The starting design was a 94-residue helical minibinder modelled against a DUF493 domain-containing protein from Spirochaetota.

Target sequence: MASDKPFGDAAIEFPVAFELRIIYTLASGATLEEDAMRILLASHAQPSRPMALPAPGVKYGRLSIPVTFNDSESMHAAYAALGALPCVKAVM

Starting binder sequence: QEVKEFYESESENALKSFEEYIKIIAEIYELEDLYKRFIKKIKKIKKNEKLFLKYFEKVILFNRKINFEDSSESEEKRYLKILLELAEEIEKLQ

Modelled complex:
């Protein structure tokens, strides 16, 4: 009997490419774009140029970074380092 | 070993990030009903680590397939609806 898995196996296969999305506080995020690129490069990911996403209001900024991660350890390190930035509210 | 470590660490961080992302987007665009529905579903999913890991990986795999050229209110609302639909599908796996 063939497997009936509507979502398939839940494992990420590397390399994985997607648009990494970051929400941050504008008040403390003046250098976020530079810091995020530094972290991704130091994690040996392959980021492309970041793109600011529209964010109504004055409290939050949003950033999209197309990125390829080559392995799980690099992706884990990048998420941990990005989430550790004081201005970062979410990395998705 | 690295894949297992990734899933365990990322499930905790990703859960917080999913909740914060949805909270902030719903705040920005006044989507309270969608936010309440999402939080209700994610609370059930996060009580079962295996379901959450499946949800997390489906979201990442879905993010791979979409192109966010801009982030209008209608596009973010559509994205949140998709995230909610994915959570509902995962919840049904029991």
């Amino acid at each position: 009997m063939a497997s009936d898995k509507p979502f398939g196996d839940a494992a990420i296969e590397f390399p994985v490419a997607f648009e990494l999305r970051i929400i941050y506080t504008l008040a403390s995020g003046a250098t976020l774009e530079e810091d995020a690129m530094r972290i991704l490069l130091a994690s040996h990911a392959q980021p492309s140029r970041p793109m600011a996403l529209p964010a109504p209001g004055v409290k939050y900024g949003r950033l999209s970074i197309p990125v390829t991660f080559n392995d799980s350890e690099s992706m884990h390190a990048a998420y941990a380092a990005l989430g550790a930035l004081p201005c970062v509210k979410a990395v998705m | 070993q690295e894949v297992k470590e990734f899933y365990e660490s990322e499930s905790e961080n990703a859960l917080k990030s999913f909740e914060e992302y949805i909270k902030i987007i719903a705040e920005i665009y006044e989507l309270e009903d969608l936010y309440k529905r999402f939080i209700k579903k994610i609370k059930k999913i996060k009580k079962n680590e295996k379901l959450f890991l499946k949800y997390f990986e489906k979201v990442i795999l879905f993010n791979r397939k979409i192109n966010f050229e801009d982030s209008s209110e209608s596009e973010e609302k559509r994205y949140l609806k998709i995230l909610l639909e994915l959570a509902e599908e995962i919840e049904k796996l029991q």

Binder helix 1 lay across a target helix and the adjoining strands, reaching target I23 and K89 through M92. Helix 3 ran beside the target's N-terminal loop, while the following binder loop and helix 4 met a charged patch formed by target E19, R21 and R62.

All structures and binding outcomes described here were computed, and none was measured. Each variant carried one or two replacements in the binder and was compared with the current lead, the best design up to that point.

## Variant 1: F68A

F68A removed a loop aromatic ring that rested against target E19 and R21. Predicted binding was far worse than that of the starting design. No reliable pose emerged, suggesting that the ring, lying along those long side chains, had helped anchor the binder.

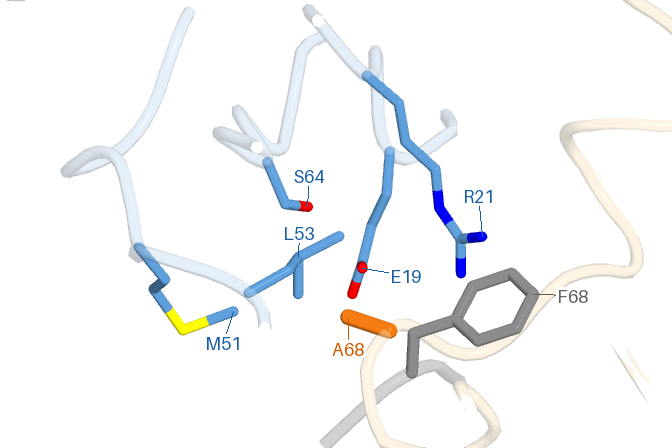
F68A, with the old side chain in gray, the new one in orange and target E19, R21, M51, L53 and S64 in blue. In every panel, a dashed line is a polar contact in that particular model; only those that persist from model to model count as bonds in the text.

## Variant 2: F18A/N67G

F18A shortened a helix 1 side chain that touched target M92, and N67G removed a loop side chain that grazed target E19. The variant's modelled binding was far weaker than that of the starting design, and its placement was uncertain. Lost hydrophobic contact or a more flexible loop could have been responsible.

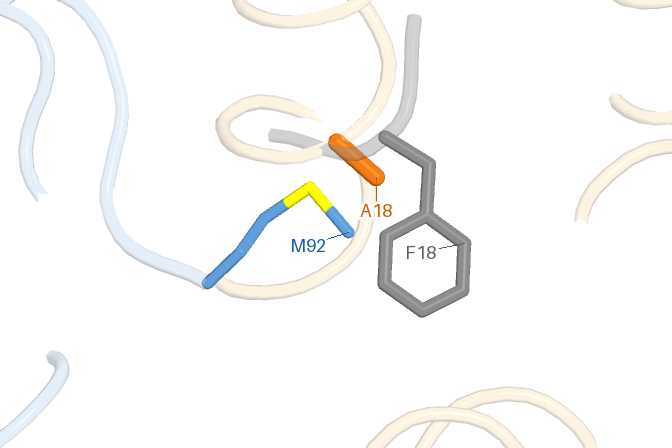
Binder F18A beside target M92.

## Variant 3: Y21R/E69L

Binder Y21 hydrogen-bonded to target R21 and also contacted target I23, A90 and M92, whereas binder E69 only brushed target M51. Together, Y21R/E69L greatly hindered predicted binding. The binder could not be placed reliably. An arginine beside target R21 may have been repelled, although the two replacements were not separated.

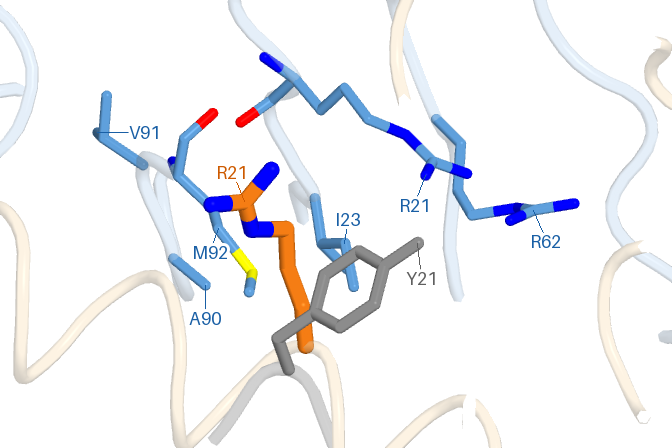
Y21R laid onto the earlier design's pose, near target R21, I23, R62 and M92.

## Variant 4: S17N

S17N enlarged a helix 1 serine that sat against target A90 and V91 and hydrogen-bonded to the latter's backbone. The computed comparison favored the starting design. Asparagine still touched target V91 but lost both the hydrogen bond and the contact with target A90, probably because it fitted less well so close to the strand.

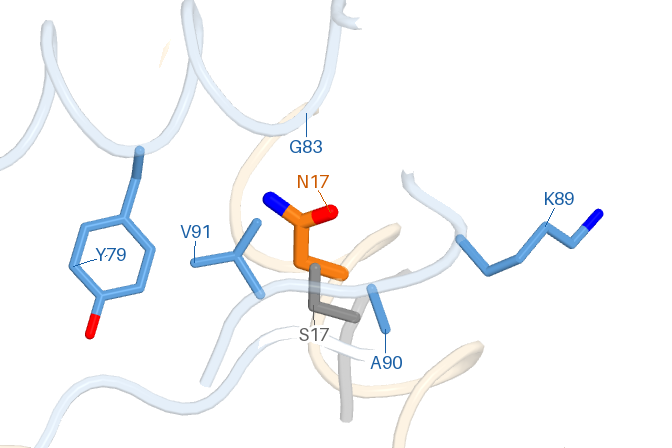
S17N with target Y79, K89, A90 and V91.

## Variant 5: S71V

S71V replaced a loop serine that hydrogen-bonded to target R62. The variant was predicted to be a weaker binder than the starting design. Valine, which has no hydroxyl, leaned on target L53 instead, and this nonpolar contact apparently did not make up for the serine.

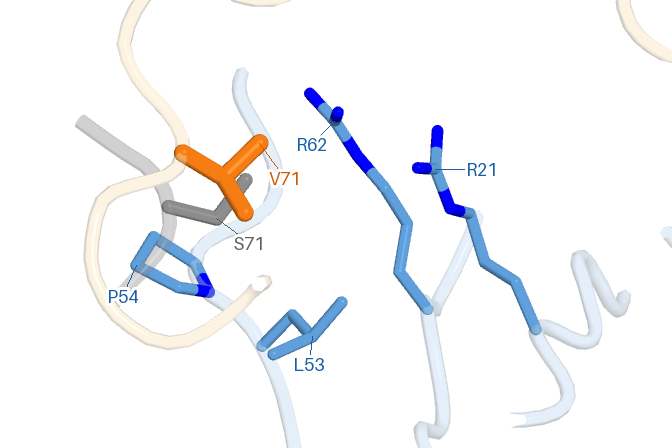
S71V with target R21, L53, P54 and R62.

## Variant 6: R64Q

R64Q removed the charge from a helix 3 residue lying against target V16. Predicted binding was better than that of the starting design, and the variant became the current lead.

Glutamine kept the same contact. Elsewhere, binder E20 gained a salt bridge to target K89 and binder L61 reached target A11, while binder Y21 ceased to rest against target R21. The shorter, neutral side chain may have let the helices settle more favorably, but its own contact did not explain the gain.

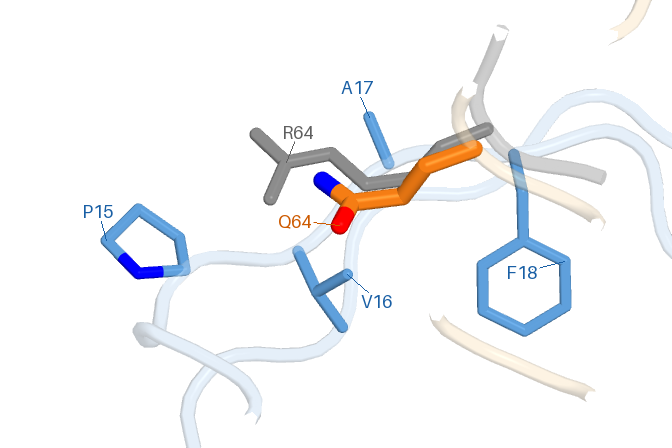
R64Q with target P15, V16, A17 and F18.

## Variant 7: Y29I/E57I

Y29I changed a residue in marginal contact with target P56. E57I changed one that lay against target A11 and I12 and hydrogen-bonded to the latter's backbone. Modelled binding was far weaker than that of the current lead, with no dependable pose. Isoleucine's side chain cannot form that hydrogen bond, but either replacement could have contributed.

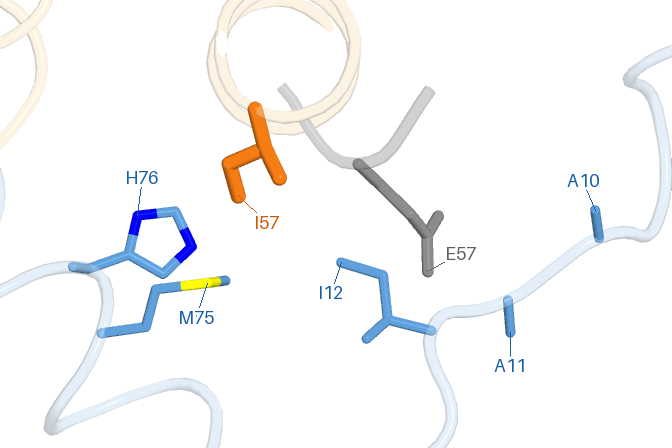
E57I laid onto the earlier design's pose, near target A10, A11 and I12.

## Variant 8: K58R

K58R exchanged a helix 3 lysine that hydrogen-bonded to the backbone of target F7. The replacement was neutral for predicted binding. Arginine lay against target F7 without that bond, and binder Y21 lost a hydrogen bond to target R62. Either long, basic side chain seemed acceptable here, and the current lead was kept.

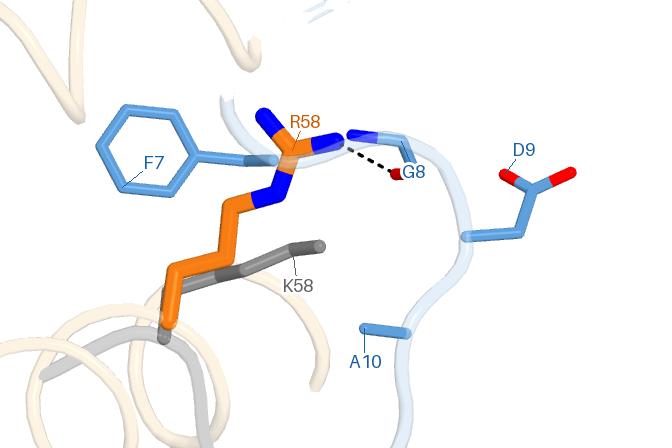
K58R with target F7, G8, D9 and A10.

## Variant 9: K54E

K54E reversed the charge of a helix 3 residue that had no persistent contact with the target. The computed comparison with the current lead was a tie, and the replacement was not carried forward. Glutamate found no lasting partner either, which probably explained the tolerance.

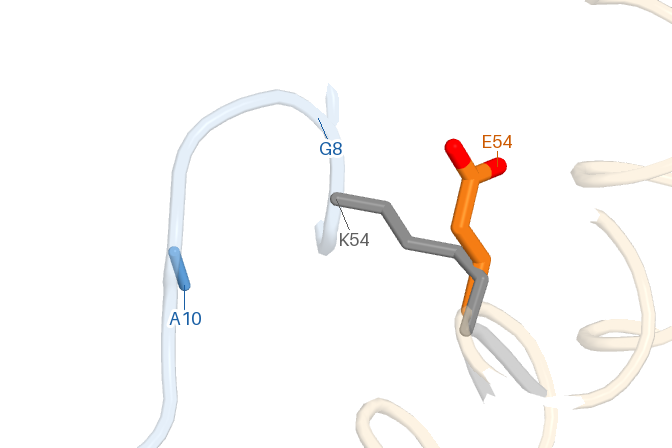
K54E with target G8 and A10.

## Variant 10: Y21L

Y21L replaced a tyrosine that, in the current lead, touched target I23, A90 and M92 and hydrogen-bonded to target R62. The variant was predicted to be a far weaker binder than the current lead and had no reliable placement. Considered alongside Y21R/E69L, this suggested that the site needed tyrosine's broad ring, its hydroxyl or both.

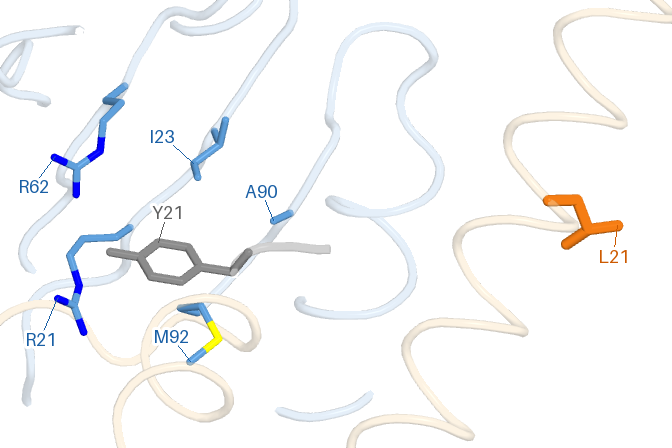
Y21L laid onto the earlier design's pose, near target R21, I23, R62, A90 and M92.

## Variant 11: I28E/N67S

I28E altered a helix 1 residue resting on target P56, and N67S altered the loop residue that grazed target E19. Predicted binding was better than that of the current lead, and the variant took its place, carrying R64Q with it.

Binder E28 kept the proline contact and added a salt bridge to target R62, while binder S67 hydrogen-bonded to target E19. Further hydrogen bonds joined binder N63 to the backbone of target M92 and binder S71 to target R21. Binder E20, Y21 and I25 lost interactions with target K89, R62 and I23, respectively. Better polar pairing with the charged patch probably outweighed these losses, though neither replacement could be credited alone.

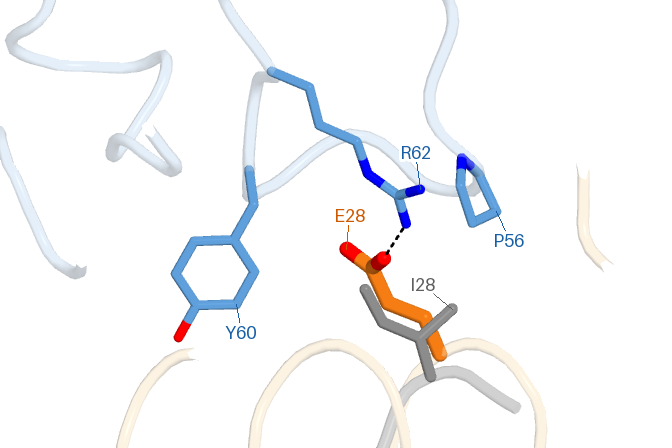
I28E with target P56, Y60 and R62.

## Variant 12: F68A

F68A was made again, now in a design where the ring lay against target R21. Modelled binding was far weaker than that of the current lead. Alanine touched target M51, and its backbone hydrogen-bonded to target E19, but the binder shifted. Binder Q1 reached target F14 and D71, while binder F56 left target H76 and Y79. Large losses in two backgrounds supported an anchoring role for the ring.

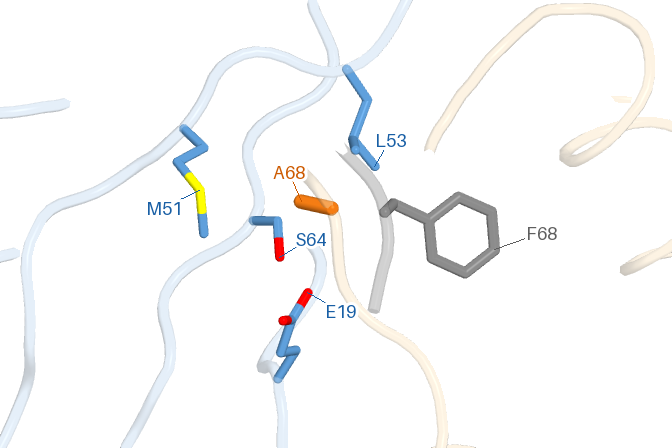
F68A with the old binder laid onto the new pose, near target E19, M51, L53 and S64.

## Variant 13: E57I

E57I, this time alone, removed the glutamate that contacted target A11 and I12 and bonded to the latter's backbone. The replacement hindered predicted binding relative to the current lead. Isoleucine met target F7 instead, in a shifted pose that parted binder Y21 from target A90 and binder F56 from target H76 and Y79. Glutamate had probably helped align helix 3 with the target loop.

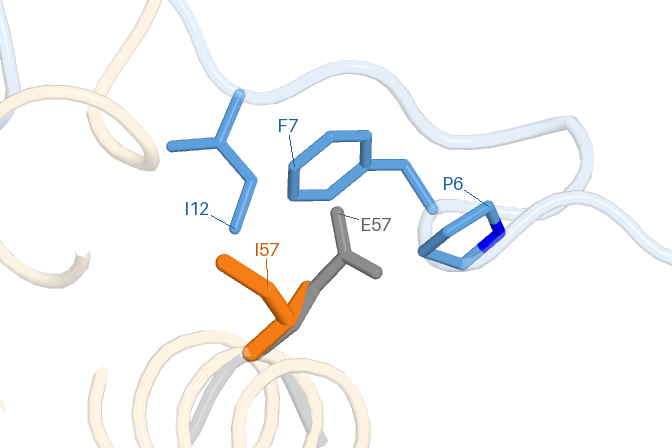
E57I with the old binder laid onto the new pose, near target P6, F7 and I12.

## Variant 14: E57M/L86P

E57M replaced the same glutamate beside target A11 and I12, and L86P changed a helix 4 residue with no lasting target contact. The computed advantage went to the current lead by a wide margin. Methionine touched target I12 without the hydrogen bond, and the pose again shifted, drawing binder F56 off the target helix. Proline may also have disrupted helix 4, but the two effects could not be separated.

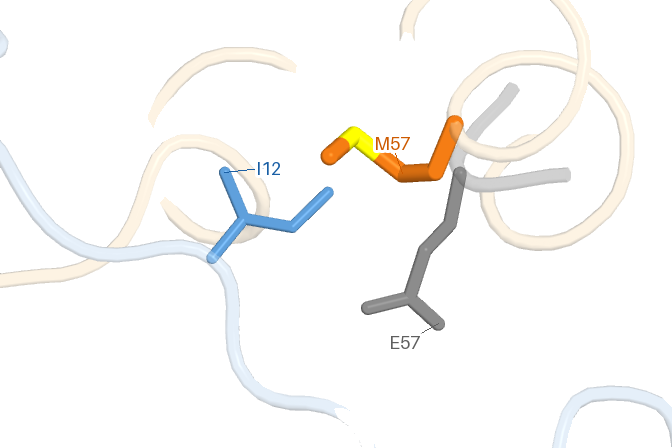
E57M with the old binder laid onto the new pose, beside target I12.

## Variant 15: E10N

E10N put a shorter, neutral side chain at a helix 1 position that by then touched target H76. The variant was predicted to be a stronger binder and became the current lead. Asparagine lay against target A80, while binder Y21 lost contact with target A90 and binder S71 lost its hydrogen bond to target R62. An uncharged residue may have suited this alanine-bearing helix face, but the contacts gave no clear explanation.

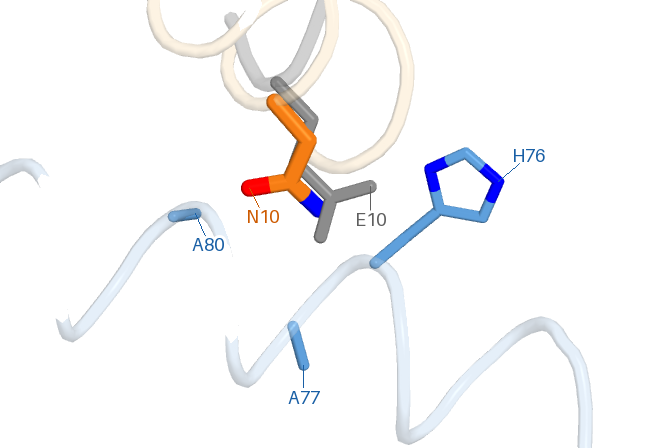
E10N with target H76, A77 and A80.

## Variant 16: I24L

I24L moved the branch point of a helix 1 side chain nestled among target I23, Y60 and K89. Predicted binding was far worse than that of the current lead. Leucine kept target Y60 and K89 but no longer reached target I23. Because leucine and isoleucine are isomers, the loss pointed to a requirement for shape as well as hydrophobicity.

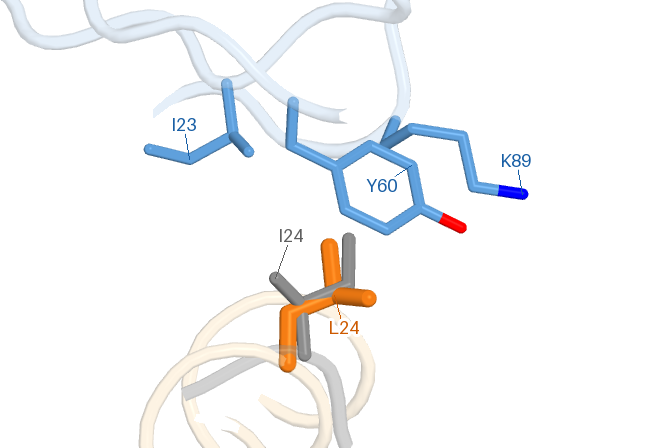
I24L with target I23, Y60 and K89.

## Variant 17: I25T/E73R

I25T changed a residue that only skimmed target R62, and E73R changed one with no consistent target contact. The pair was neutral for predicted binding and was not carried forward. Threonine touched and hydrogen-bonded to target R62, binder Y21 regained interactions with target R62 and A90, and binder R73 found no steady partner. The new hydrogen bonds may merely have replaced bonds to water.

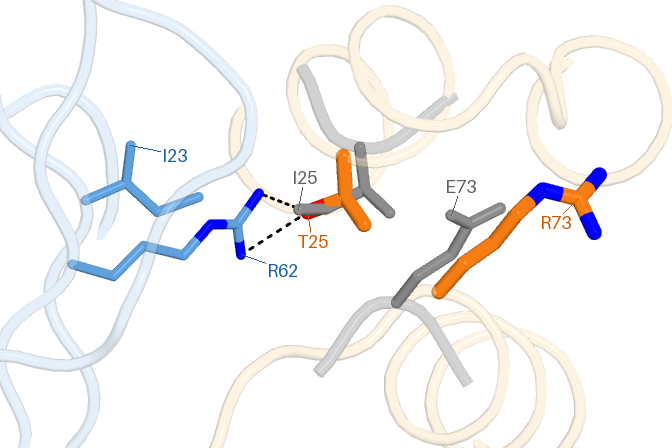
I25T/E73R with target I23 and R62.

## Variant 18: I24Y

I24Y introduced an aromatic ring where isoleucine met target I23, Y60 and K89. The computed comparison strongly favored the current lead. Tyrosine retained only target Y60, and the binder shifted. Helix 3 gained contacts, but binder S17, E20 and E28 lost interactions with target V91, K89 and P56, respectively. The ring was probably too bulky for a site that had also discriminated against leucine.

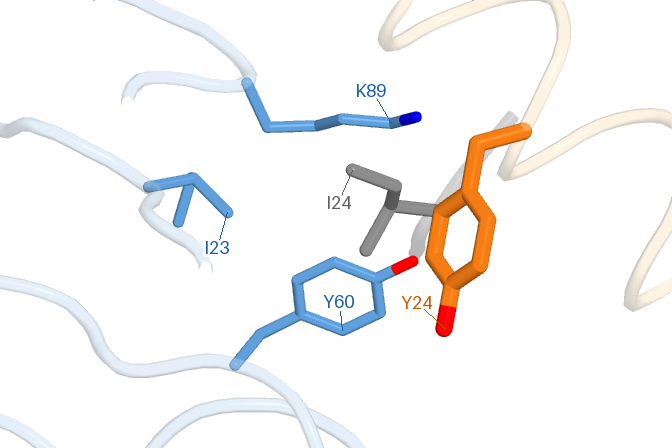
I24Y with target I23, Y60 and K89.

## The final design

The best design overall was variant 15, which carried E10N/I28E/R64Q/N67S. Its predicted binding was far better than that of the starting design, and its interface was modelled with confidence.

Final binder sequence: QEVKEFYESNSENALKSFEEYIKIIAEEYELEDLYKRFIKKIKKIKKNEKLFLKYFEKVILFNQKISFEDSSESEEKRYLKILLELAEEIEKLQ

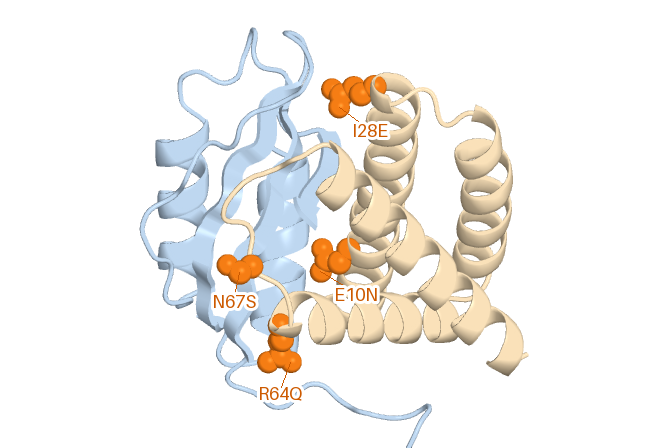
The final complex, with the target in pale blue, the binder in pale orange and the side chains that differ from the start as orange spheres.

## What the predictions favored

Against the target's strands, the predictions favored closely fitting side chains on binder helix 1. These were a small hydroxyl at position 17 to bond with the backbone of target V91, tyrosine at 21 to cover target I23 and M92 while reaching a nearby arginine, and isoleucine at 24 among target I23, Y60 and K89. Binder F18, Y79 and L83 added hydrophobic contact around target M92, although none was tested alone.

At the charged patch, the favored arrangement was an aromatic ring with polar neighbors. Binder F68 lay on target E19 and R21, binder E28 and E76 formed salt bridges to the target arginines, and binder S67 bonded to target E19. The evidence for binder E28 and S67 applied only to the pair. Serine was preferred to valine at binder position 71. Along helix 3, glutamate was preferred to isoleucine at 57 and glutamine to arginine at 64, while asparagine was preferred to glutamate at binder position 10, facing the target helix.

The predictions argued against removing the binder's rings at 21 or 68, reshaping the side chain at 24, enlarging serine 17, or making 57 or 71 hydrophobic. Proline within helix 4 was suspect but untested alone. Replacements at binder positions 54 and 58, and at 25 and 73 together, were tolerated without benefit. Added contacts did not by themselves improve predicted binding, and every variant that shifted the binder's pose fared worse.